The starting design was an 86-residue minibinder that lay against an Hpt domain protein from Planctomycetota, using its third and fourth helices and the loop between them.

Target: MTSTTTTNSSIIDYDELIDRMMGSAAMASRMLKRFVETARVDCDDLESTVRLGDKSTLSSLAHRHKGTARTMAMPRVAEVAAELERRAHSDSTSELLGLVDELRQLHGEVSRIEEIGLSNLPCNQGREE

Starting binder: STLEEIRETAEELIKALEENNREKIIELTKRLIELLKEAKEKGLVDEIKVTNLIRAAEHILEAAENDDYPADIHKSVIEHELLGYI

Computed backbone of the complex, before any changes:
């Protein structure tokens, strides 16, 4: 007997996201769409700030991104943003750009989930609007 | 009344979020949680809804206490799910 949990690794903790949206699946979907729509600009701003060498601004932008990711229940995104914030003053430009690239990859995964729809993921089946 | 105080506190919290005033966000969110618990005890709000509101407010407080307060997300949630409810 194969115990089939069709859970793909989820970058978004759906139960926590619903809790943060006051129990509203509709609000969760709406906020996820907004997050995806701004993600490229956020990453572009982080990259530009790294290249300019503005460590203080980089730390502030990374801190804000971490808070947004935590509120959207995206622990892996929040973890990479926290690393970027923590390492902003100590790491080389090359190392910091590597963290921004990790964020871009994670945002790609989030964008795919938004296109599929939160309620349509196998691990979220039975949780509708 | 408790419900009037909840509305007033939520409106002030939205202003504090717009101003990015961390100390006020913390103060007003703590007050909101107390008022929501009072509303729950008095049976003024559907018990499931008020429990969800309290849980979400506790998340807002945690974010503000850790300097992780994404103002626009929290504003939208309060406006639609709390003020739109009451």
């Amino acid at each position: 007997m194969t115990s089939t949990t069709t859970t793909n690794s989820s970058i978004i903790d759906y139960d926590e996201l619903i809790d943060r949206m006051m129990g509203s699946a509709a609000m969760a979907s709406r906020m996820l769409k907004r997050f995806v729509e701004t993600a490229r600009v956020d990453c572009d701003d982080l990259e530009s700030t790294v290249r300019l060498g503005d460590k203080s601004t980089l730390s502030s932008l990374a801190h804000r991104h971490k808070g947004t990711a935590r509120t959207m229940a995206m622990p892996r995104v929040a973890e990479v943003a926290a690393e970027l914030e923590r390492r902003a003053h100590s790491d080389s430009t090359s190392e910091l750009l590597g963290l921004v690239d990790e964020l871009r990859q994670l945002h790609g995964e989030v964008s795919r989930i938004e296109e599929i729809g939160l309620s349509n993921l196998p691990c979220n089946q039975g949780r509708e609007e | 009344s408790t419900l009037e105080e909840i509305r007033e506190t939520a409106e002030e919290l939205i202003k504090a979020l717009e101003e990015n005033n961390r100390e006020k966000i913390i103060e007003l969110t703590k007050r909101l949680i107390e008022l929501l618990k009072e509303a729950k005890e008095k049976g003024l709000v559907d018990e499931i809804k008020v429990t969800n509101l309290i849980r979400a407010a506790e998340h807002i407080l945690e974010a503000a206490e850790n300097d992780d307060y994404p103002a626009d997300i929290h504003k939208s949630v309060i406006e639609h799910e709390l003020l739109g409810y009451i």

Binder residues Asn52, Leu53, Ala56, Val77 and Glu81 gathered around the target's loop residue Met22, while Ile73, Ser76, Val77 and His80 covered a patch formed by target Met21, Met27, Met31 and Met72. The binder's loop ran along the target helix spanning His63 to Thr71. Salt bridges joined binder Arg55, Asp68 and Asp72 to target Asp19, Arg70 and Arg34, respectively. All structures and mutation effects here came from computational prediction, and none was measured. Each variant was built on and compared with the best design so far, called the reference.

E81K was predicted to be damaging. Binder Glu81 had rested against target Met22, Ser24 and Met27 and hydrogen-bonded to Ser24, whereas the lysine variant could not be placed reliably. Reversing the charge and losing a hydrogen-bond acceptor may both have mattered.

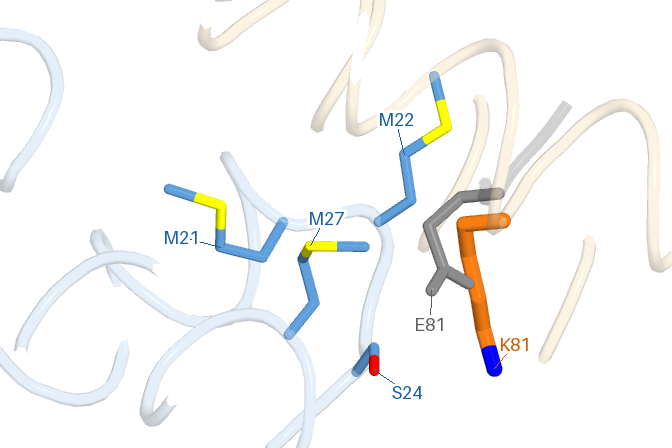
E81K beside target Met21, Met22, Ser24 and Met27, with the old side chain in gray, the new one in orange and target residues in blue. Each close-up shows one of several predicted models, with close polar atoms joined by dashes; the description keeps to bonds found in a majority of the models.

With S76V, computed binding went up. The serine in helix 4 had touched target Met31 and hydrogen-bonded to Arg34. Valine gave up that bond but reached Met27 as well as Met31, suggesting that nonpolar contact with the methionines was worth more here. The mutation entered the reference.

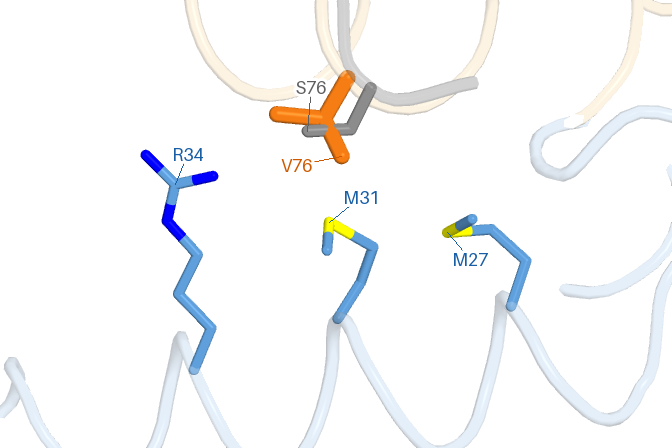
S76V with target Met27, Met31 and Arg34.

N52V improved the modelled interface and was also kept. In the reference, the helix 3 asparagine had lain against target Gly23; valine lay against Met22, a plausible partner for a nonpolar side chain. Binder Leu82 also came into contact with Met22, and Arg55 packed against target Asp19, so the benefit may have been partly indirect.

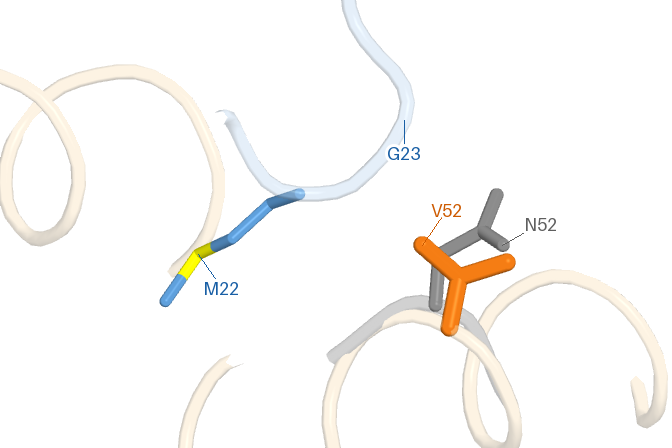
N52V next to target Met22 and Gly23.

Computed binding went down with I73M+V77M. Both helix 4 positions retained their target partners: Met31, Thr71 and Met72 for position 73, and Met21, Met22 and Met27 for position 77. Elsewhere, binder Pro70 lost target Thr68 and binder Leu82 lost Met22. The longer, more flexible side chains may have disturbed the surrounding fit, though neither could be blamed individually.

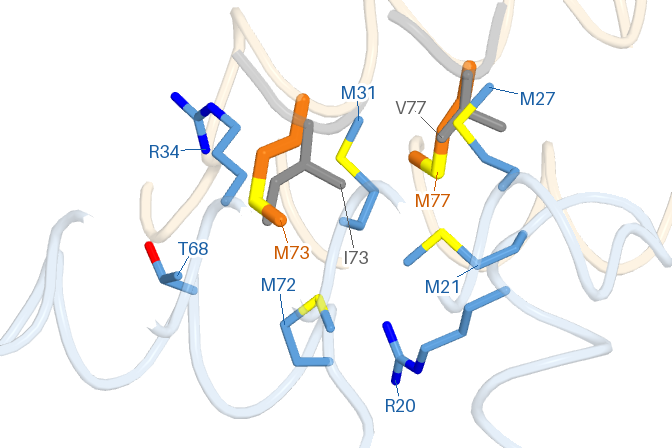
I73M+V77M among target Arg20, Met21, Met27, Met31, Arg34, Thr68 and Met72.

R55K was predicted to be severely damaging. Arg55, in helix 3, had formed a salt bridge with target Asp19, and with lysine there was no trustworthy binding arrangement. Positive charge alone was apparently insufficient; arginine's reach and its broad, hydrogen-bonding guanidinium group may have been needed.

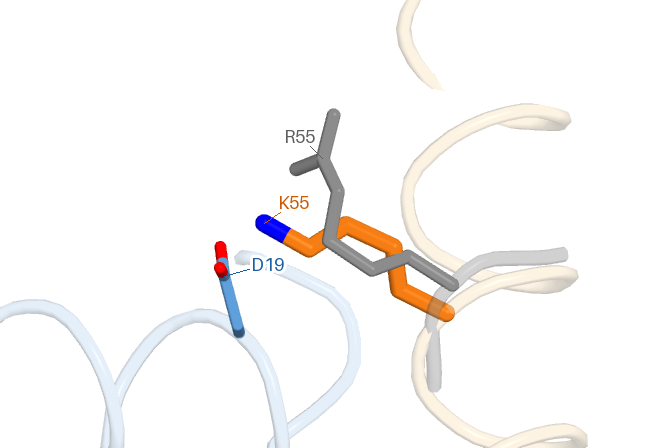
R55K near target Asp19, with the variant laid onto the earlier design's pose.

The modelled interface deteriorated sharply with L53Q+H80F. Binder Leu53 had contacted target Met22, and His80 had contacted Met27, but the variant's position on the target was uncertain. A polar amide beside Met22 was one possible cause and the loss of histidine's polar ring another, and this pair could not distinguish them.

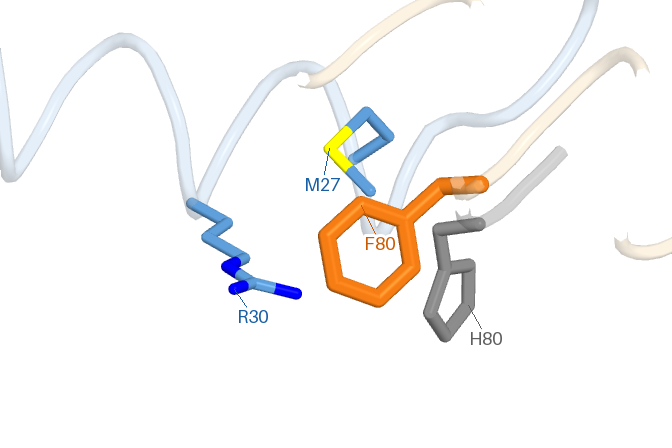
H80F near target Met27 and Arg30, with the variant superposed on the earlier design's pose.

L82M sent computed binding steeply down. The new methionine in helix 4 still touched target Met22, as leucine had, so the contacts did not explain the loss. Leucine's branched shape may have mattered in addition to its hydrophobicity.

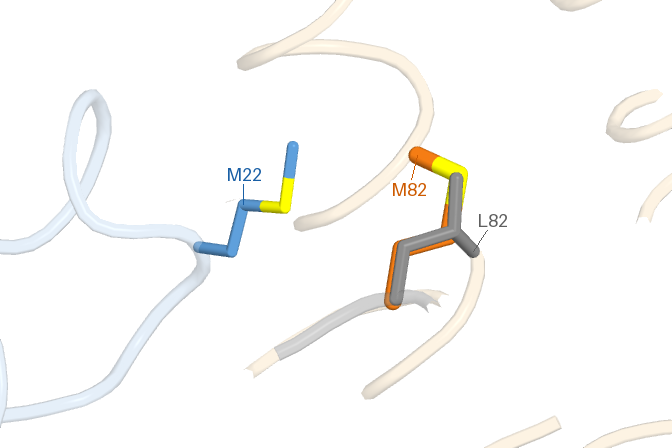
L82M against target Met22.

For R55Y+I73R, the prediction was again heavily damaging, and the binder sat in a different orientation. Position 55 left its salt bridge with target Asp19 and, as tyrosine, lay on Met21, Met22 and Met27. Position 73 left Met31, Thr71 and Met72 and, as arginine, paired with Asp19 and touched Met22. The two positions had roughly traded roles, consistent with a charged group being unwelcome on the methionine patch.

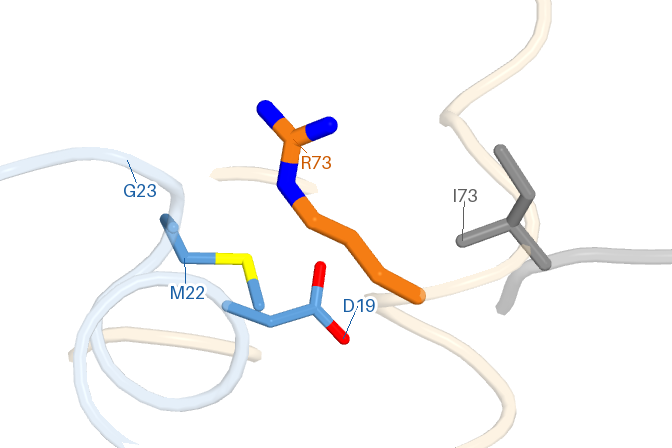
I73R with target Asp19, Met22 and Gly23, the old binder laid onto the new pose.

L53N caused a large fall in computed binding. Leucine's contact with target Met22 gave way to a complex that could not be modelled with confidence. This single mutation, echoing the earlier glutamine, suggested that position 53 needed a nonpolar side chain.

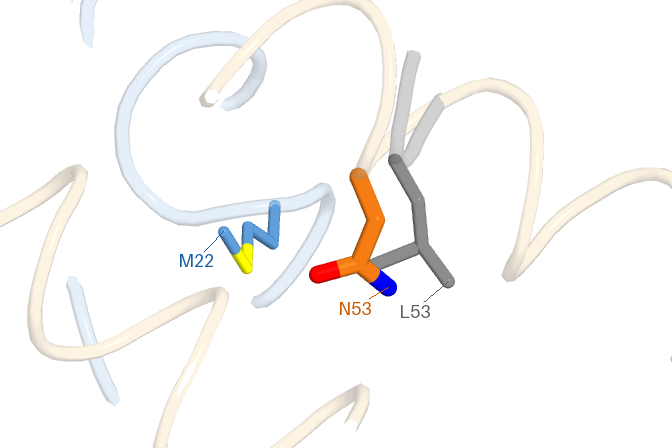
L53N near target Met22, with the variant placed on the earlier design's pose.

L82S made the modelled interface deteriorate badly. No dependable pose emerged once the leucine beside target Met22 was replaced. Small, polar serine probably could not supply the same packing, whether against the target or within the binder.

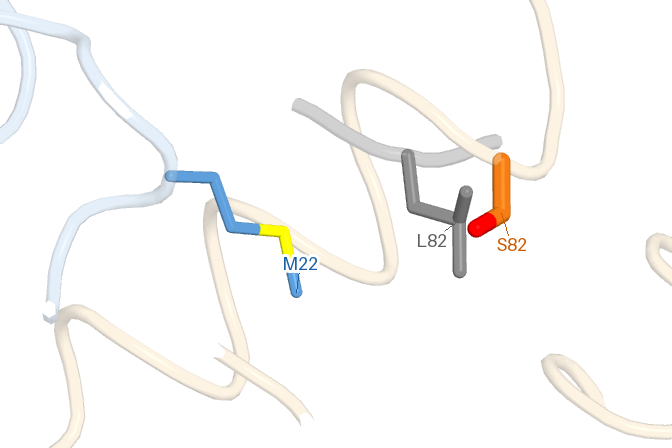
L82S and target Met22, with the variant overlaid on the earlier design's pose.

With P70A, computed binding rose substantially. The proline in the binder's loop had touched target Gly67, Thr68 and Thr71, while alanine touched only Thr71. Binder His74 gained contact with Thr71, and binder Asp68 lost its contact with Gly67. Removing the rigid ring may have let the loop and the start of helix 4 settle more comfortably, even though position 70 itself touched less of the target. This variant became the reference.

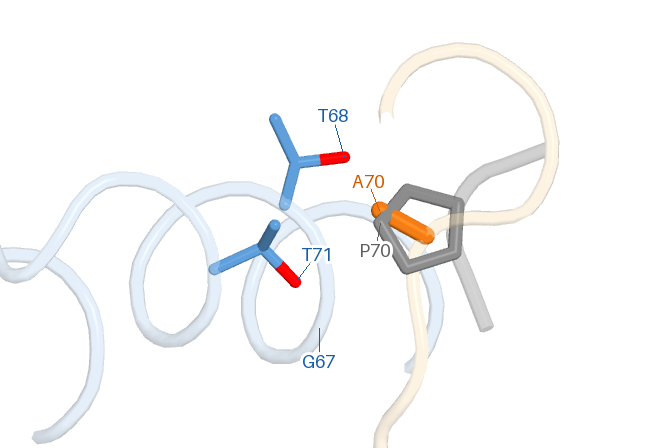
P70A alongside target Gly67, Thr68 and Thr71.

R55H+D67A was predicted to be highly damaging. Binder Arg55 had paired with target Asp19, and the loop residue Asp67 had lain against target His63 with a backbone hydrogen bond; the variant had no reliable placement. A shorter, mostly neutral histidine fitted the pattern of losses at position 55, but the share due to D67A remained unknown.

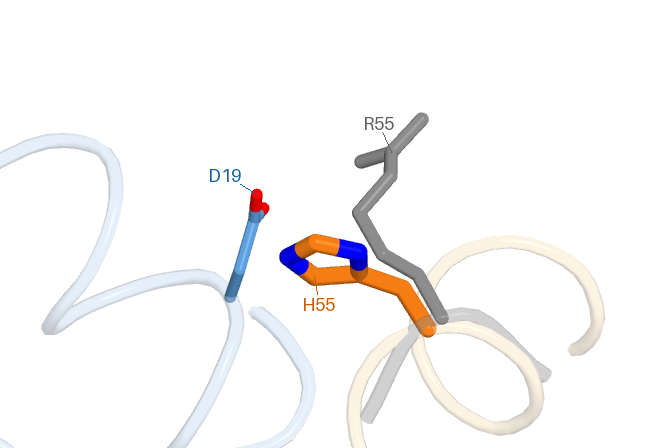
R55H near target Asp19, with the variant laid onto the earlier design's pose.

V52N+L53F improved the modelled interface. The restored asparagine touched target Gly23 as well as Met22, and phenylalanine kept leucine's contact with Met22. Binder Ala56 gained target Arg20, while binder Lys49 lost a hydrogen bond to the Met22 backbone. Aromatic rings often pack well against methionine, and since valine had earlier been preferred to asparagine, phenylalanine was a plausible source of the gain, though it was not tested alone. Both mutations were carried forward.

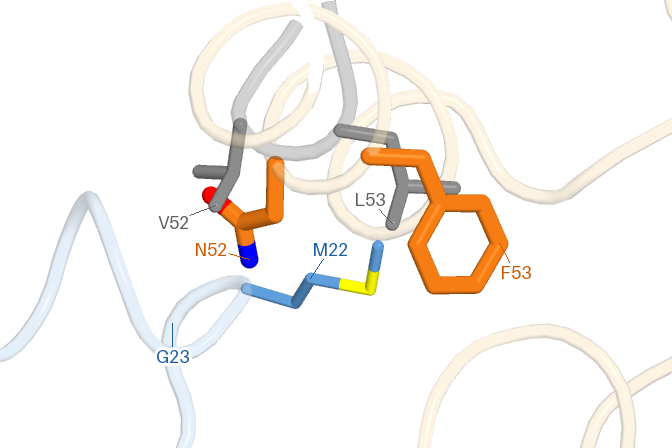
V52N+L53F beside target Met22 and Gly23.

H59R+D68E was predicted to be tolerated, with essentially no change. His59, in helix 3, had touched target Asp19 and Arg20; arginine formed salt bridges with Glu16 and Asp19 but came close to the like-charged Arg20. In the binder's loop, glutamate kept aspartate's salt bridge to target Arg70 and added one to Lys66. Repulsion and the cost of stripping water from charged groups may have offset the new pairs. The reference stayed as it was.

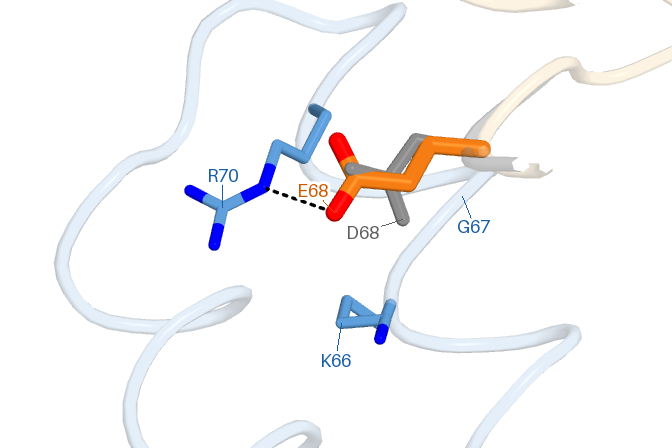
D68E with target Lys66, Gly67 and Arg70.

Computed binding dropped sharply with L82T. Where leucine had met target Met22, threonine left the binder without a credible pose. Together with methionine and serine, this suggested that position 82 depended on leucine's combination of size, shape and nonpolar character.

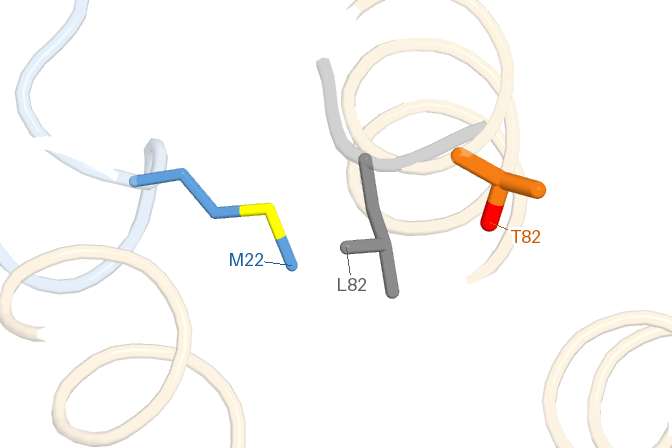
L82T near target Met22, with the variant superposed on the earlier design's pose.

Under N52L+E81D, the modelled interface deteriorated greatly. Position 52 kept target Gly23 but lost Met22. Position 81 kept Met22 but lost Met27 and Ser24, including the hydrogen bond. Aspartate may have been too short to do glutamate's job despite sharing its charge, although the leucine could also have contributed.

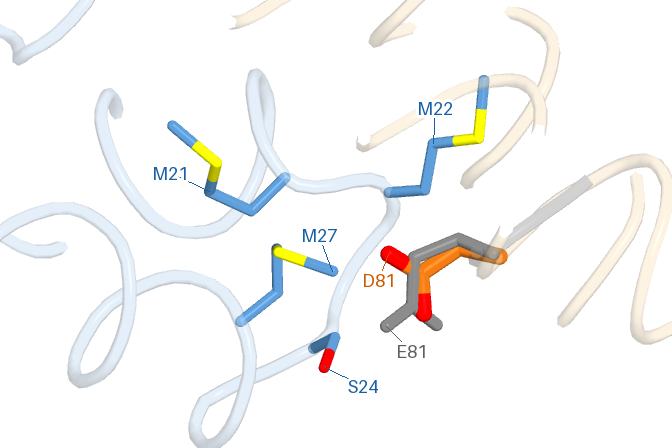
E81D with target Met21, Met22, Ser24 and Met27.

The best design overall was the reference reached with V52N+L53F. It differed from the start by L53F+P70A+S76V, position 52 having returned to asparagine. Its interface was modelled with confidence and its predicted binding was far better than at the start, though whether it really binds remained unknown.

Final binder: STLEEIRETAEELIKALEENNREKIIELTKRLIELLKEAKEKGLVDEIKVTNFIRAAEHILEAAENDDYAADIHKVVIEHELLGYI

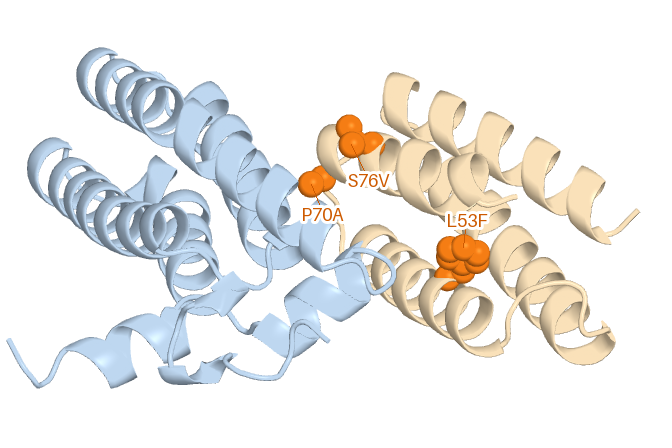
The whole final complex, with the target in pale blue, the binder in pale orange and the side chains that differ from the start as orange spheres.

The predictions favored, above all, well-fitted nonpolar cover for the target's methionines. Around Met22, that meant phenylalanine or leucine at binder position 53, leucine specifically at 82 and a small alanine at 56, with either asparagine or valine accommodated at 52. Over Met21, Met27, Met31 and Met72, it meant the branched side chains of Ile73, Val76 and Val77. Alanine was preferred to proline at position 70, facing target Thr71.

Among the polar positions, the predictions favored keeping Glu81 for its hydrogen bond to target Ser24, and keeping Arg55, since every variant that replaced it fared far worse, even though its salt bridge to Asp19 was absent from the final model. Binder Asp68 and Asp72 remained paired with target Arg70 and Arg34, and His80 hydrogen-bonded to Arg30, but adding salt bridges at 59 and 68 brought no predicted gain. The changes to avoid were polar side chains at 53 or 82, methionine in place of branched residues (at 82, or at 73 and 77 together), charge reversal at 81, and probably a shorter acid at 81 or a charge at 73.